Side-chain swaps in a minibinder against a PH domain

The starting design is a 69-residue minibinder: QYLSKKEQREIKREGLEVFEALQKNGGKIKSKYPNTFVFNDDDEELNKLFDRLKELAQRYDDGVLEEEQ

It sits on the PH domain of human oxysterol-binding protein-related protein 1: LKRYEGPLWKSSRFFGWRLFWVVLEHGVLSWYRKQPDAVHNIYRQGCKHLTQAVCTVKSTDSCLFFIKCFDDTIHGFRVPKNSLQQSREDWLEAIEEHSA

Co-folded model of the target and the binder:
Amino acid sequence: LKRYEGPLWKSSRFFGWRLFWVVLEHGVLSWYRKQPDAVHNIYRQGCKHLTQAVCTVKSTDSCLFFIKCFDDTIHGFRVPKNSLQQSREDWLEAIEEHSA
Amino acid sequence: QYLSKKEQREIKREGLEVFEALQKNGGKIKSKYPNTFVFNDDDEELNKLFDRLKELAQRYDDGVLEEEQ
């Protein structure tokens, strides 16, 4: 499995949507405040194992997806609109590969 | 404002119920991602469920770390 990473907005109780640097590696989804923290693997803000993860999307909102994790927690993400290198579908493909 | 453990469990339970309802009534995108389902957003009831899912995900405290395996 290849490391896949980039910026995603994540749902947040106090802020609505908060920007994180998100990393997929070894079947684990992790999120950090900024890219250098992810590079050095410090100050990780959260993580979830993607074993048996299920995603859902709305057909008319191309930036939004939700992940249901094995522990029955649900996490929402939005792909930043100015991300020219990564689409929601790129993220769904990477998540599928890490959850198989 | 902090959520109690009971409130967090209740939000998680409702989120799962809403997600499962979407899964039962939604379709999958054919031939791309077997563990992803897409729902038709011209269905008013499914759109209400999706909006509720967004609301519940925003109320959950997503700063809690889980142990790695």
């Amino acid at each position: 499995l290849k490391r896949y990473e980039g910026p995603l907005w994540k749902s947040s109780r106090f802020f609505g949507w908060r920007l994180f640097w998100v990393v997929l590696e070894h079947g684990v989804l992790s999120w950090y405040r900024k890219q250098p923290d992810a590079v050095h693997n410090i100050y990780r803000q959260g993580c979830k194992h993607l074993t048996q993860a299920v995603c859902t999307v709305k057909s008319t909102d191309s930036c939004l997806f939700f992940i249901k994790c094995f522990d029955d927690t649900i996490h929402g993400f939005r792909v930043p609109k100015n991300s020219l290198q990564q689409s929601r579908e790129d993220w769904l493909e990477a998540i599928e590969e890490h959850s198989a | 404002q902090y959520l109690s453990k009971k409130e967090q469990r209740e939000i998680k339970r409702e989120g799962l119920e809403v997600f499962e309802a979407l899964q039962k009534n939604g379709g999958k995108i054919k031939s791309k991602y077997p563990n992803t389902f897409v729902f038709n957003d011209d269905d008013e009831e499914l759109n209400k469920l999706f909006d509720r899912l967004k609301e519940l995900a925003q109320r959950y405290d997503d700063g809690v770390l889980e142990e790695e395996q």

A short binder strand pairs with the target's strand at C55 and V57, while two binder helices cover the surface around target F66 and I74. All structures and binding outcomes here come from computation, not experiment. The starting design is the current lead until another improves on it.

Binder K54, in the second helix, rests against target F66. Is K54E expected to increase affinity?

Prediction: No; no change is expected. The glutamate keeps that contact, hydrogen-bonds to target W17 and forms a salt bridge with R78. The cost of taking a charge out of water may offset these gains.

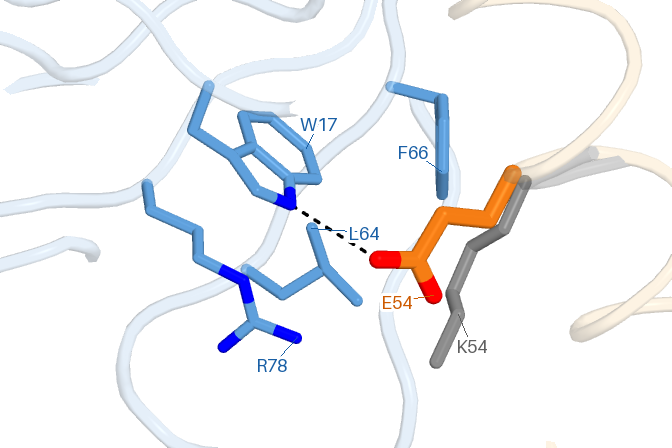
K54E beside target W17, F66 and R78, with the old side chain gray, the new one orange and target residues blue. Each close-up shows one of several predicted models, with close polar atoms joined by dashes; only those that persist from model to model count as bonds in the text.

Binder K12, in the first helix, touches target D72 and T73 and hydrogen-bonds to the D71 backbone. True or false: K12I strengthens binding.

Prediction: False; modelled binding is essentially unchanged. Isoleucine still touches D72 and T73 but cannot make the hydrogen bond, which suggests that bond contributes little.

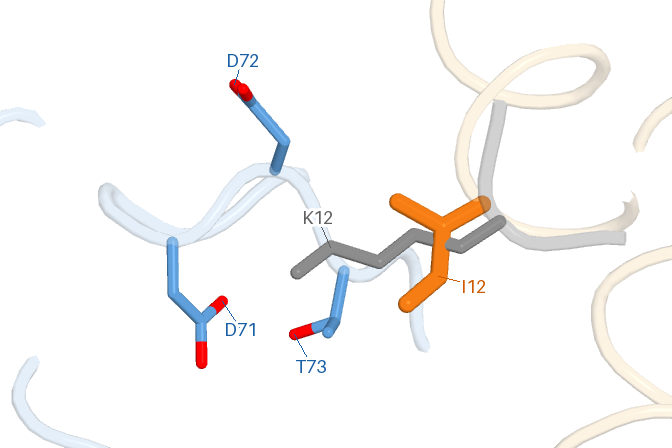
K12I beside target D71, D72 and T73.

In the binder's helices, F50 lies against target K58, L64 and F66, while binder R9 and D61 have no lasting target contact. Is R9E + F50W + D61S tolerated without loss of affinity?

Prediction: Yes, and predicted affinity even improves, making this the current lead. The larger W50 also reaches target T56 and V57 and hydrogen-bonds to the target's D61. Binder S61 meets target S11, S12 and G16 and makes a backbone bond with F14, while E9 stays uninvolved. Either new set of contacts could explain the gain.

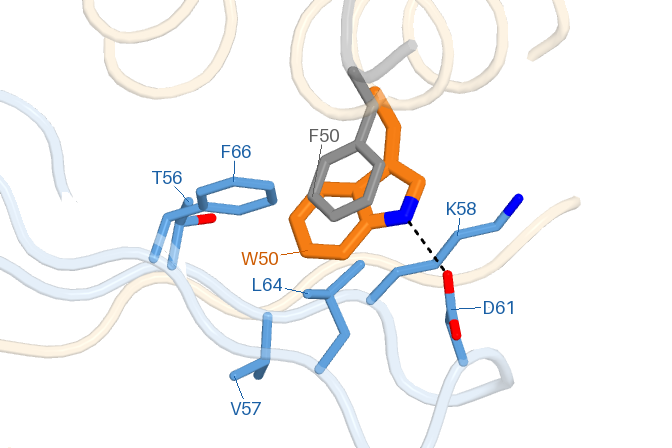
F50W among target T56, V57, K58, D61, L64 and F66.

Binder Y33 touches target L92 and E93, binder N47 hydrogen-bonds to target K58, binder W50 covers the patch just described, and binder L65 touches target R13. After Y33P + N47V + W50F + L65P, how well does this design bind?

Prediction: Probably about as well as the current lead. The binder shifts, and P33 meets target S99 and A100. V47 and P65 lose contact, and F50 keeps most of its patch without the bond to target D61. Gains and losses may balance.

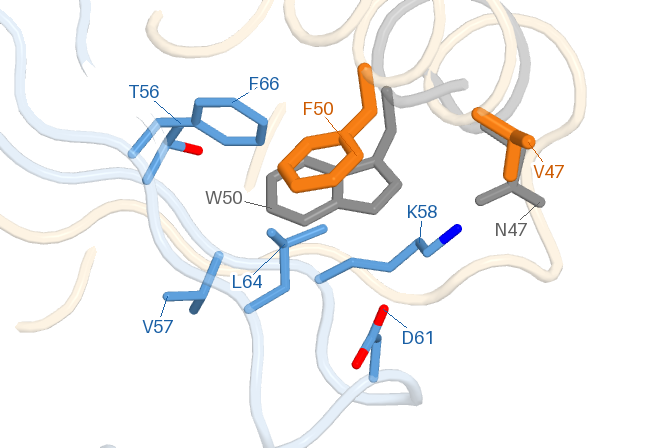
W50F and N47V near target K58, D61, L64 and F66.

Binder L16, in the first helix, leans on target K68 and D72. Does L16S damage the interface?

Prediction: No, binding likely holds. Serine hydrogen-bonds to D72, plausibly a fair exchange for hydrophobic contact on this charged surface.

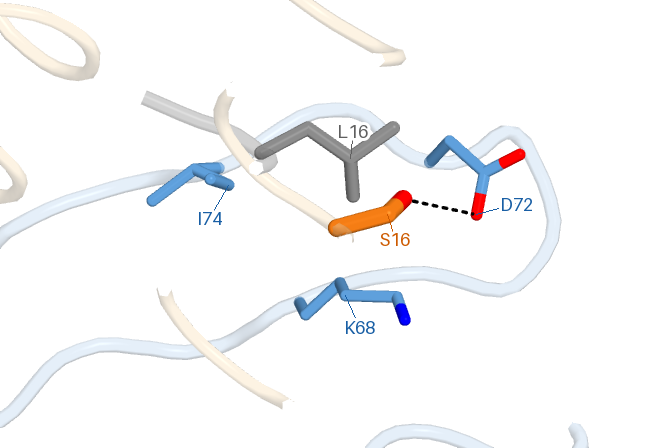
L16S beside target K68, D72 and I74.

Binder P34, in the loop before the strand, touches target E96. Is P34I expected to increase affinity?

Prediction: No; a decrease is expected. Isoleucine retains the contact and adds a backbone hydrogen bond to E96, so the local contacts do not explain the loss. Proline's rigidity may help set up the strand.

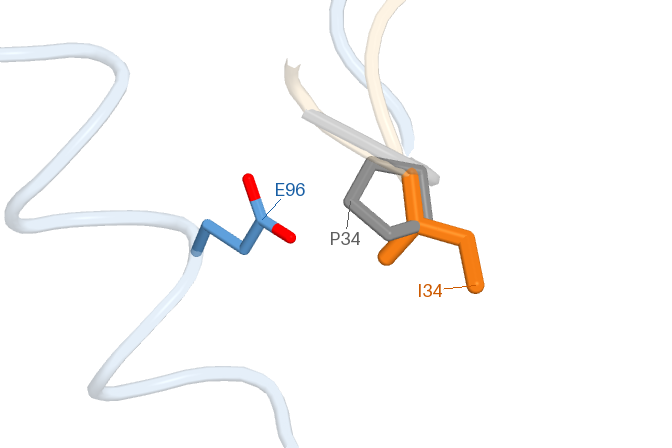
P34I beside target E96.

Toward the binder's C-terminus, Q58 hydrogen-bonds to target W17, E66 touches target R13, and E67 forms a salt bridge with target K48. True or false: Q58V + E66Q + E67N strengthens binding.

Prediction: False; computed binding stays about the same. V58 lies against W17, and both tail residues let go of the target. The lost polar contacts seem to be worth little, perhaps because water competes for them.

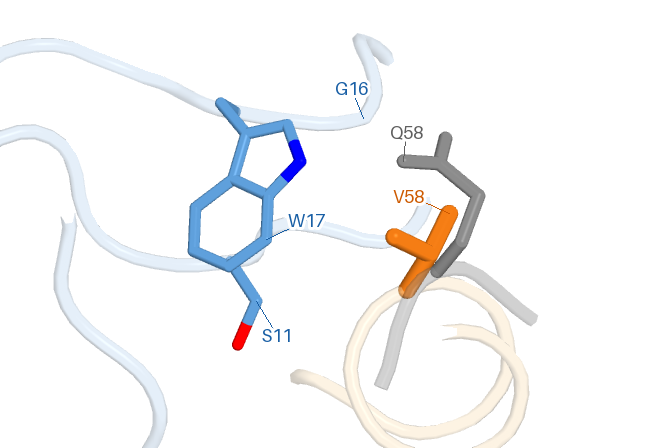
Q58V near target S11, G16 and W17.

Binder I29 only grazes target S59, binder W50 hydrogen-bonds to target D61 within its broad patch, and binder L65 touches target R13. Is I29E + W50F + L65P tolerated without loss of affinity?

Prediction: Yes, with predicted affinity unchanged. E29 remains peripheral, P65 loses contact, and F50 covers target K58, L64 and F66. Either aromatic ring appears workable at position 50, although neither is tested alone.

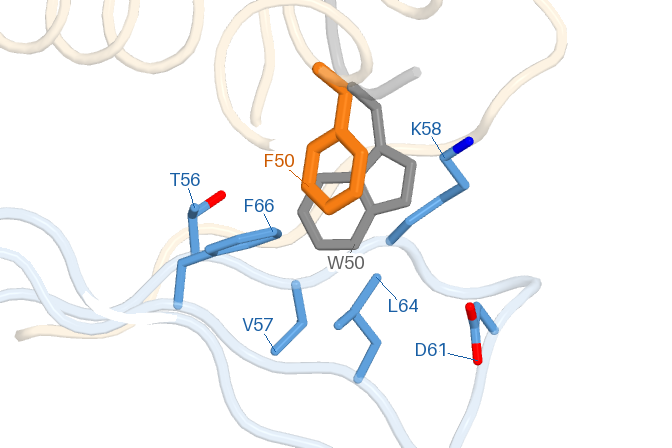
W50F among target T56, V57, K58, D61, L64 and F66.

Binder G15, in the first helix, is just within reach of target I74. After G15W, how well does the design bind?

Prediction: Probably less well than before. Tryptophan gains contact with I74, but binder L16 loses target K68, and binder F19 loses target C55 and F66. The bulky ring may disturb the seating of the helix.

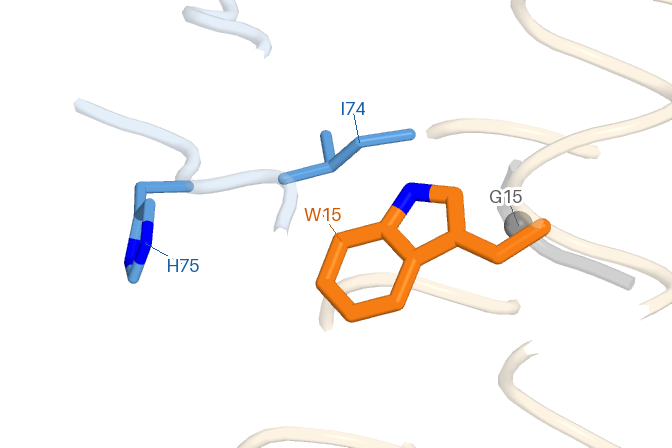
G15W beside target I74 and H75.

One helical turn on, binder F19 contacts target V54, C55, T56, F66, K68 and I74. Does F19T damage the interface?

Prediction: Yes, binding likely suffers. Threonine only brushes T56, K68 and I74, and the binder shifts. A small polar side chain probably cannot fill this largely hydrophobic site.

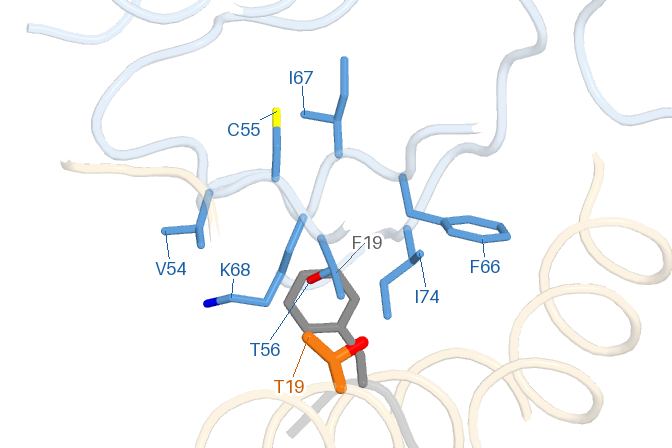
F19T among target V54, C55, T56, F66, K68 and I74.

Binder Y33 meets target L92 and E93, and binder N47 bonds to target K58. Binder K54 now lies on target L64 and F66, near R78, with a salt bridge to target D61. Is Y33R + N47S + K54I expected to increase affinity?

Prediction: No; a slight decrease is expected. R33 gains a salt bridge with target E89, but S47 loses its hydrogen bond and I54 keeps only the nonpolar contacts. The losses may narrowly outweigh the gain, though no single swap can be blamed.

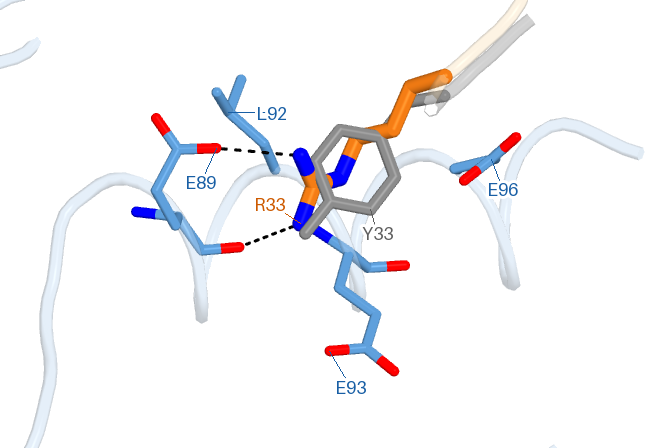
Y33R beside target E89, L92, E93 and E96.

Binder Y2 touches target F14, and binder L16 touches target K68 and D72. T36, in the binder's strand, meets target C55 and L92, and A57, in its second helix, meets target F66. True or false: Y2L + L16S + T36S + A57V strengthens binding.

Prediction: True, modelled binding improves, and this becomes the current lead. V57 spans target F66, I74 and H75, while the other swapped residues all make less contact. Better filling of that hydrophobic patch is a plausible cause, but A57V is not tested alone.

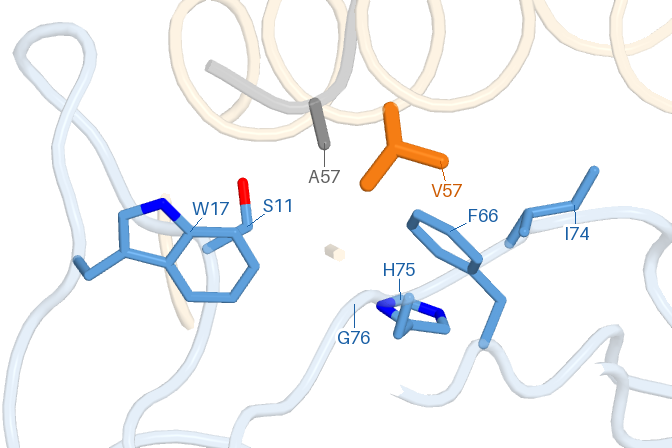
A57V near target F66, I74 and H75.

In the current lead, binder K54 touches target L64 and F66 without a salt bridge. Is K54E tolerated here without loss of affinity?

Prediction: Yes, and predicted affinity even improves slightly, so this design becomes the current lead. E54 touches only F66, while elsewhere binder S16 gains a hydrogen bond to target D72. The contacts do not clearly explain the gain. The same swap is neutral in the starting design, so its small effect may depend on context.

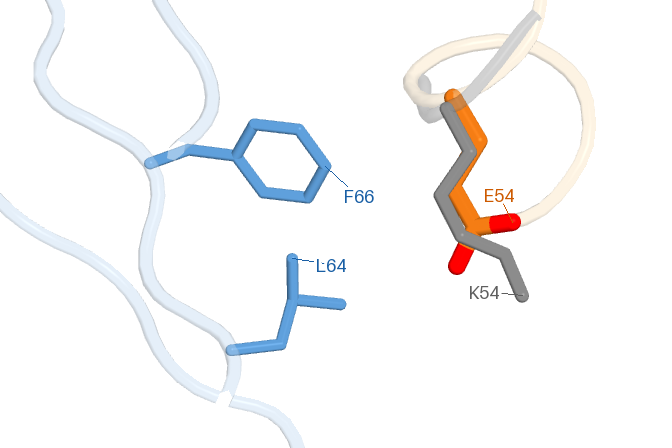
K54E beside target L64 and F66.

Binder Y33 and P34 lie along the target helix carrying E96, while binder S61 and D62 hydrogen-bond along target S11 to F15. After Y33K + P34K + S61T + D62F, how well does the design bind?

Prediction: Probably less well than before. K33 and K34 reach only target E96. T61 loses bonds to the backbone of target S12 and R13, and F62 loses those to target F14 and F15. The thinner polar network, the missing proline or both could be responsible.

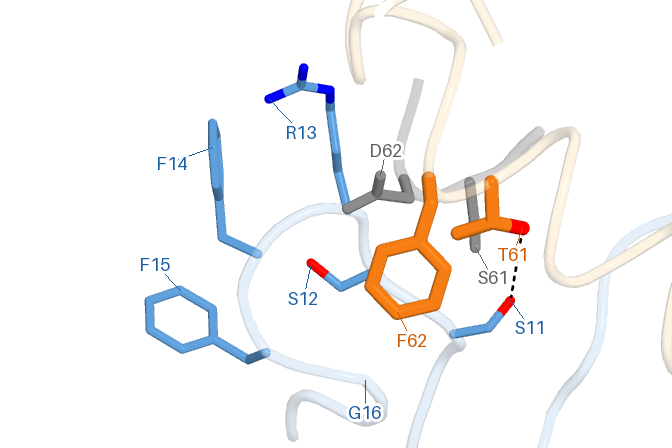
S61T and D62F along target S11 to G16.

Binder G15 skims target I74, binder A21 has no lasting target contact, and binder D41, in a loop, touches target K58 and bonds to T60. Does G15M + A21I + D41E damage the interface?

Prediction: Yes, binding is expected to suffer. M15 presses against I74, I21 stays uninvolved, and E41 keeps both partners. Binder N35 loses its backbone bond to target C55. Given the G15W result, bulk at position 15 is the likeliest cause, though it is not isolated here.

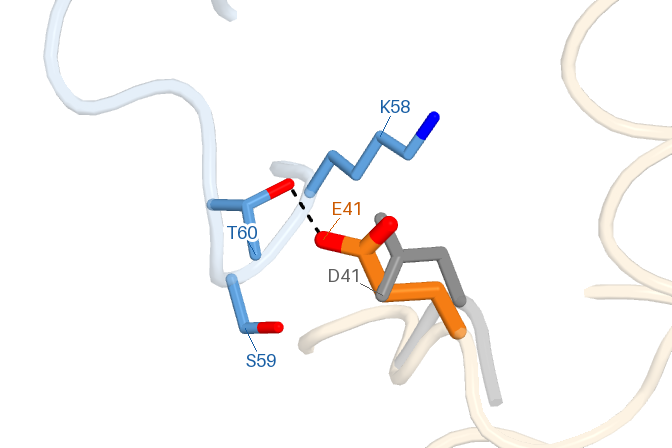
D41E beside target K58, S59 and T60.

Binder F37, in the strand, pairs its backbone with target C55 and V57 and lies over V54 and T56. Is F37L expected to increase affinity?

Prediction: No; a decrease is expected. Leucine keeps the pairing but loses V54, and binder N35 and S36 lose contacts with target C55. The broad ring probably helps seat the strand.

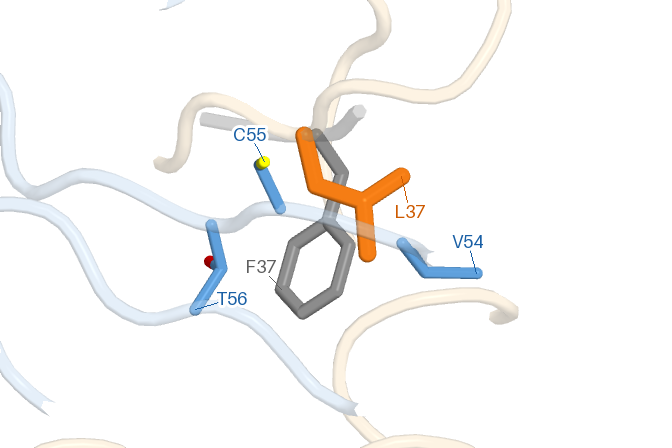
F37L beside target V54, C55 and T56.

Binder Y33, in a loop, rests on target L92, E93 and E96. True or false: Y33A strengthens binding.

Prediction: False; computed binding is essentially unchanged. Alanine touches only E96, while binder K30 picks up target E89. The loop seems able to compensate for the missing ring.

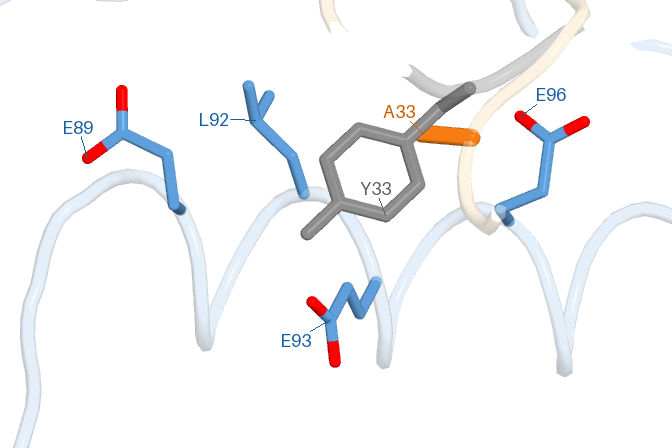
Y33A beside target E89, L92, E93 and E96.

The best design carries Y2L + R9E + L16S + T36S + F50W + K54E + A57V + D61S. Its interface is modelled with confidence, and it is predicted to bind far better than the starting design.

Its sequence is: QLLSKKEQEEIKREGSEVFEALQKNGGKIKSKYPNSFVFNDDDEELNKLWDRLEELVQRYSDGVLEEEQ

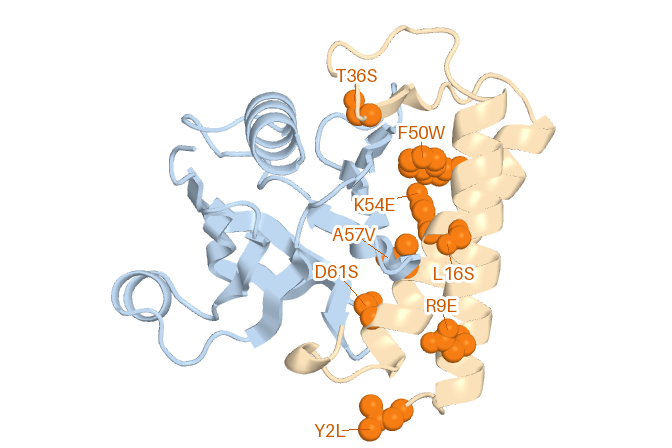
The final complex, with the target pale blue, the binder pale orange and side chains that differ from the start as orange spheres.

Against this target, the predictions favor a binder whose residues 35 to 39 pair with the backbone of target C55 to S59, with aromatic rings at binder positions 19 and 37 covering target V54 and T56. In the second helix they favor an aromatic at 50, valine at 57 against target F66 and I74, and small hydrogen-bonding residues at 61 and 62, although this evidence comes from combined swaps. Glutamate at 54 offers at most a slight predicted gain, and binder positions 12, 16 and 33 tolerate change. The predictions argue against putting bulk at binder G15, replacing binder P34, or shrinking binder F19 or F37.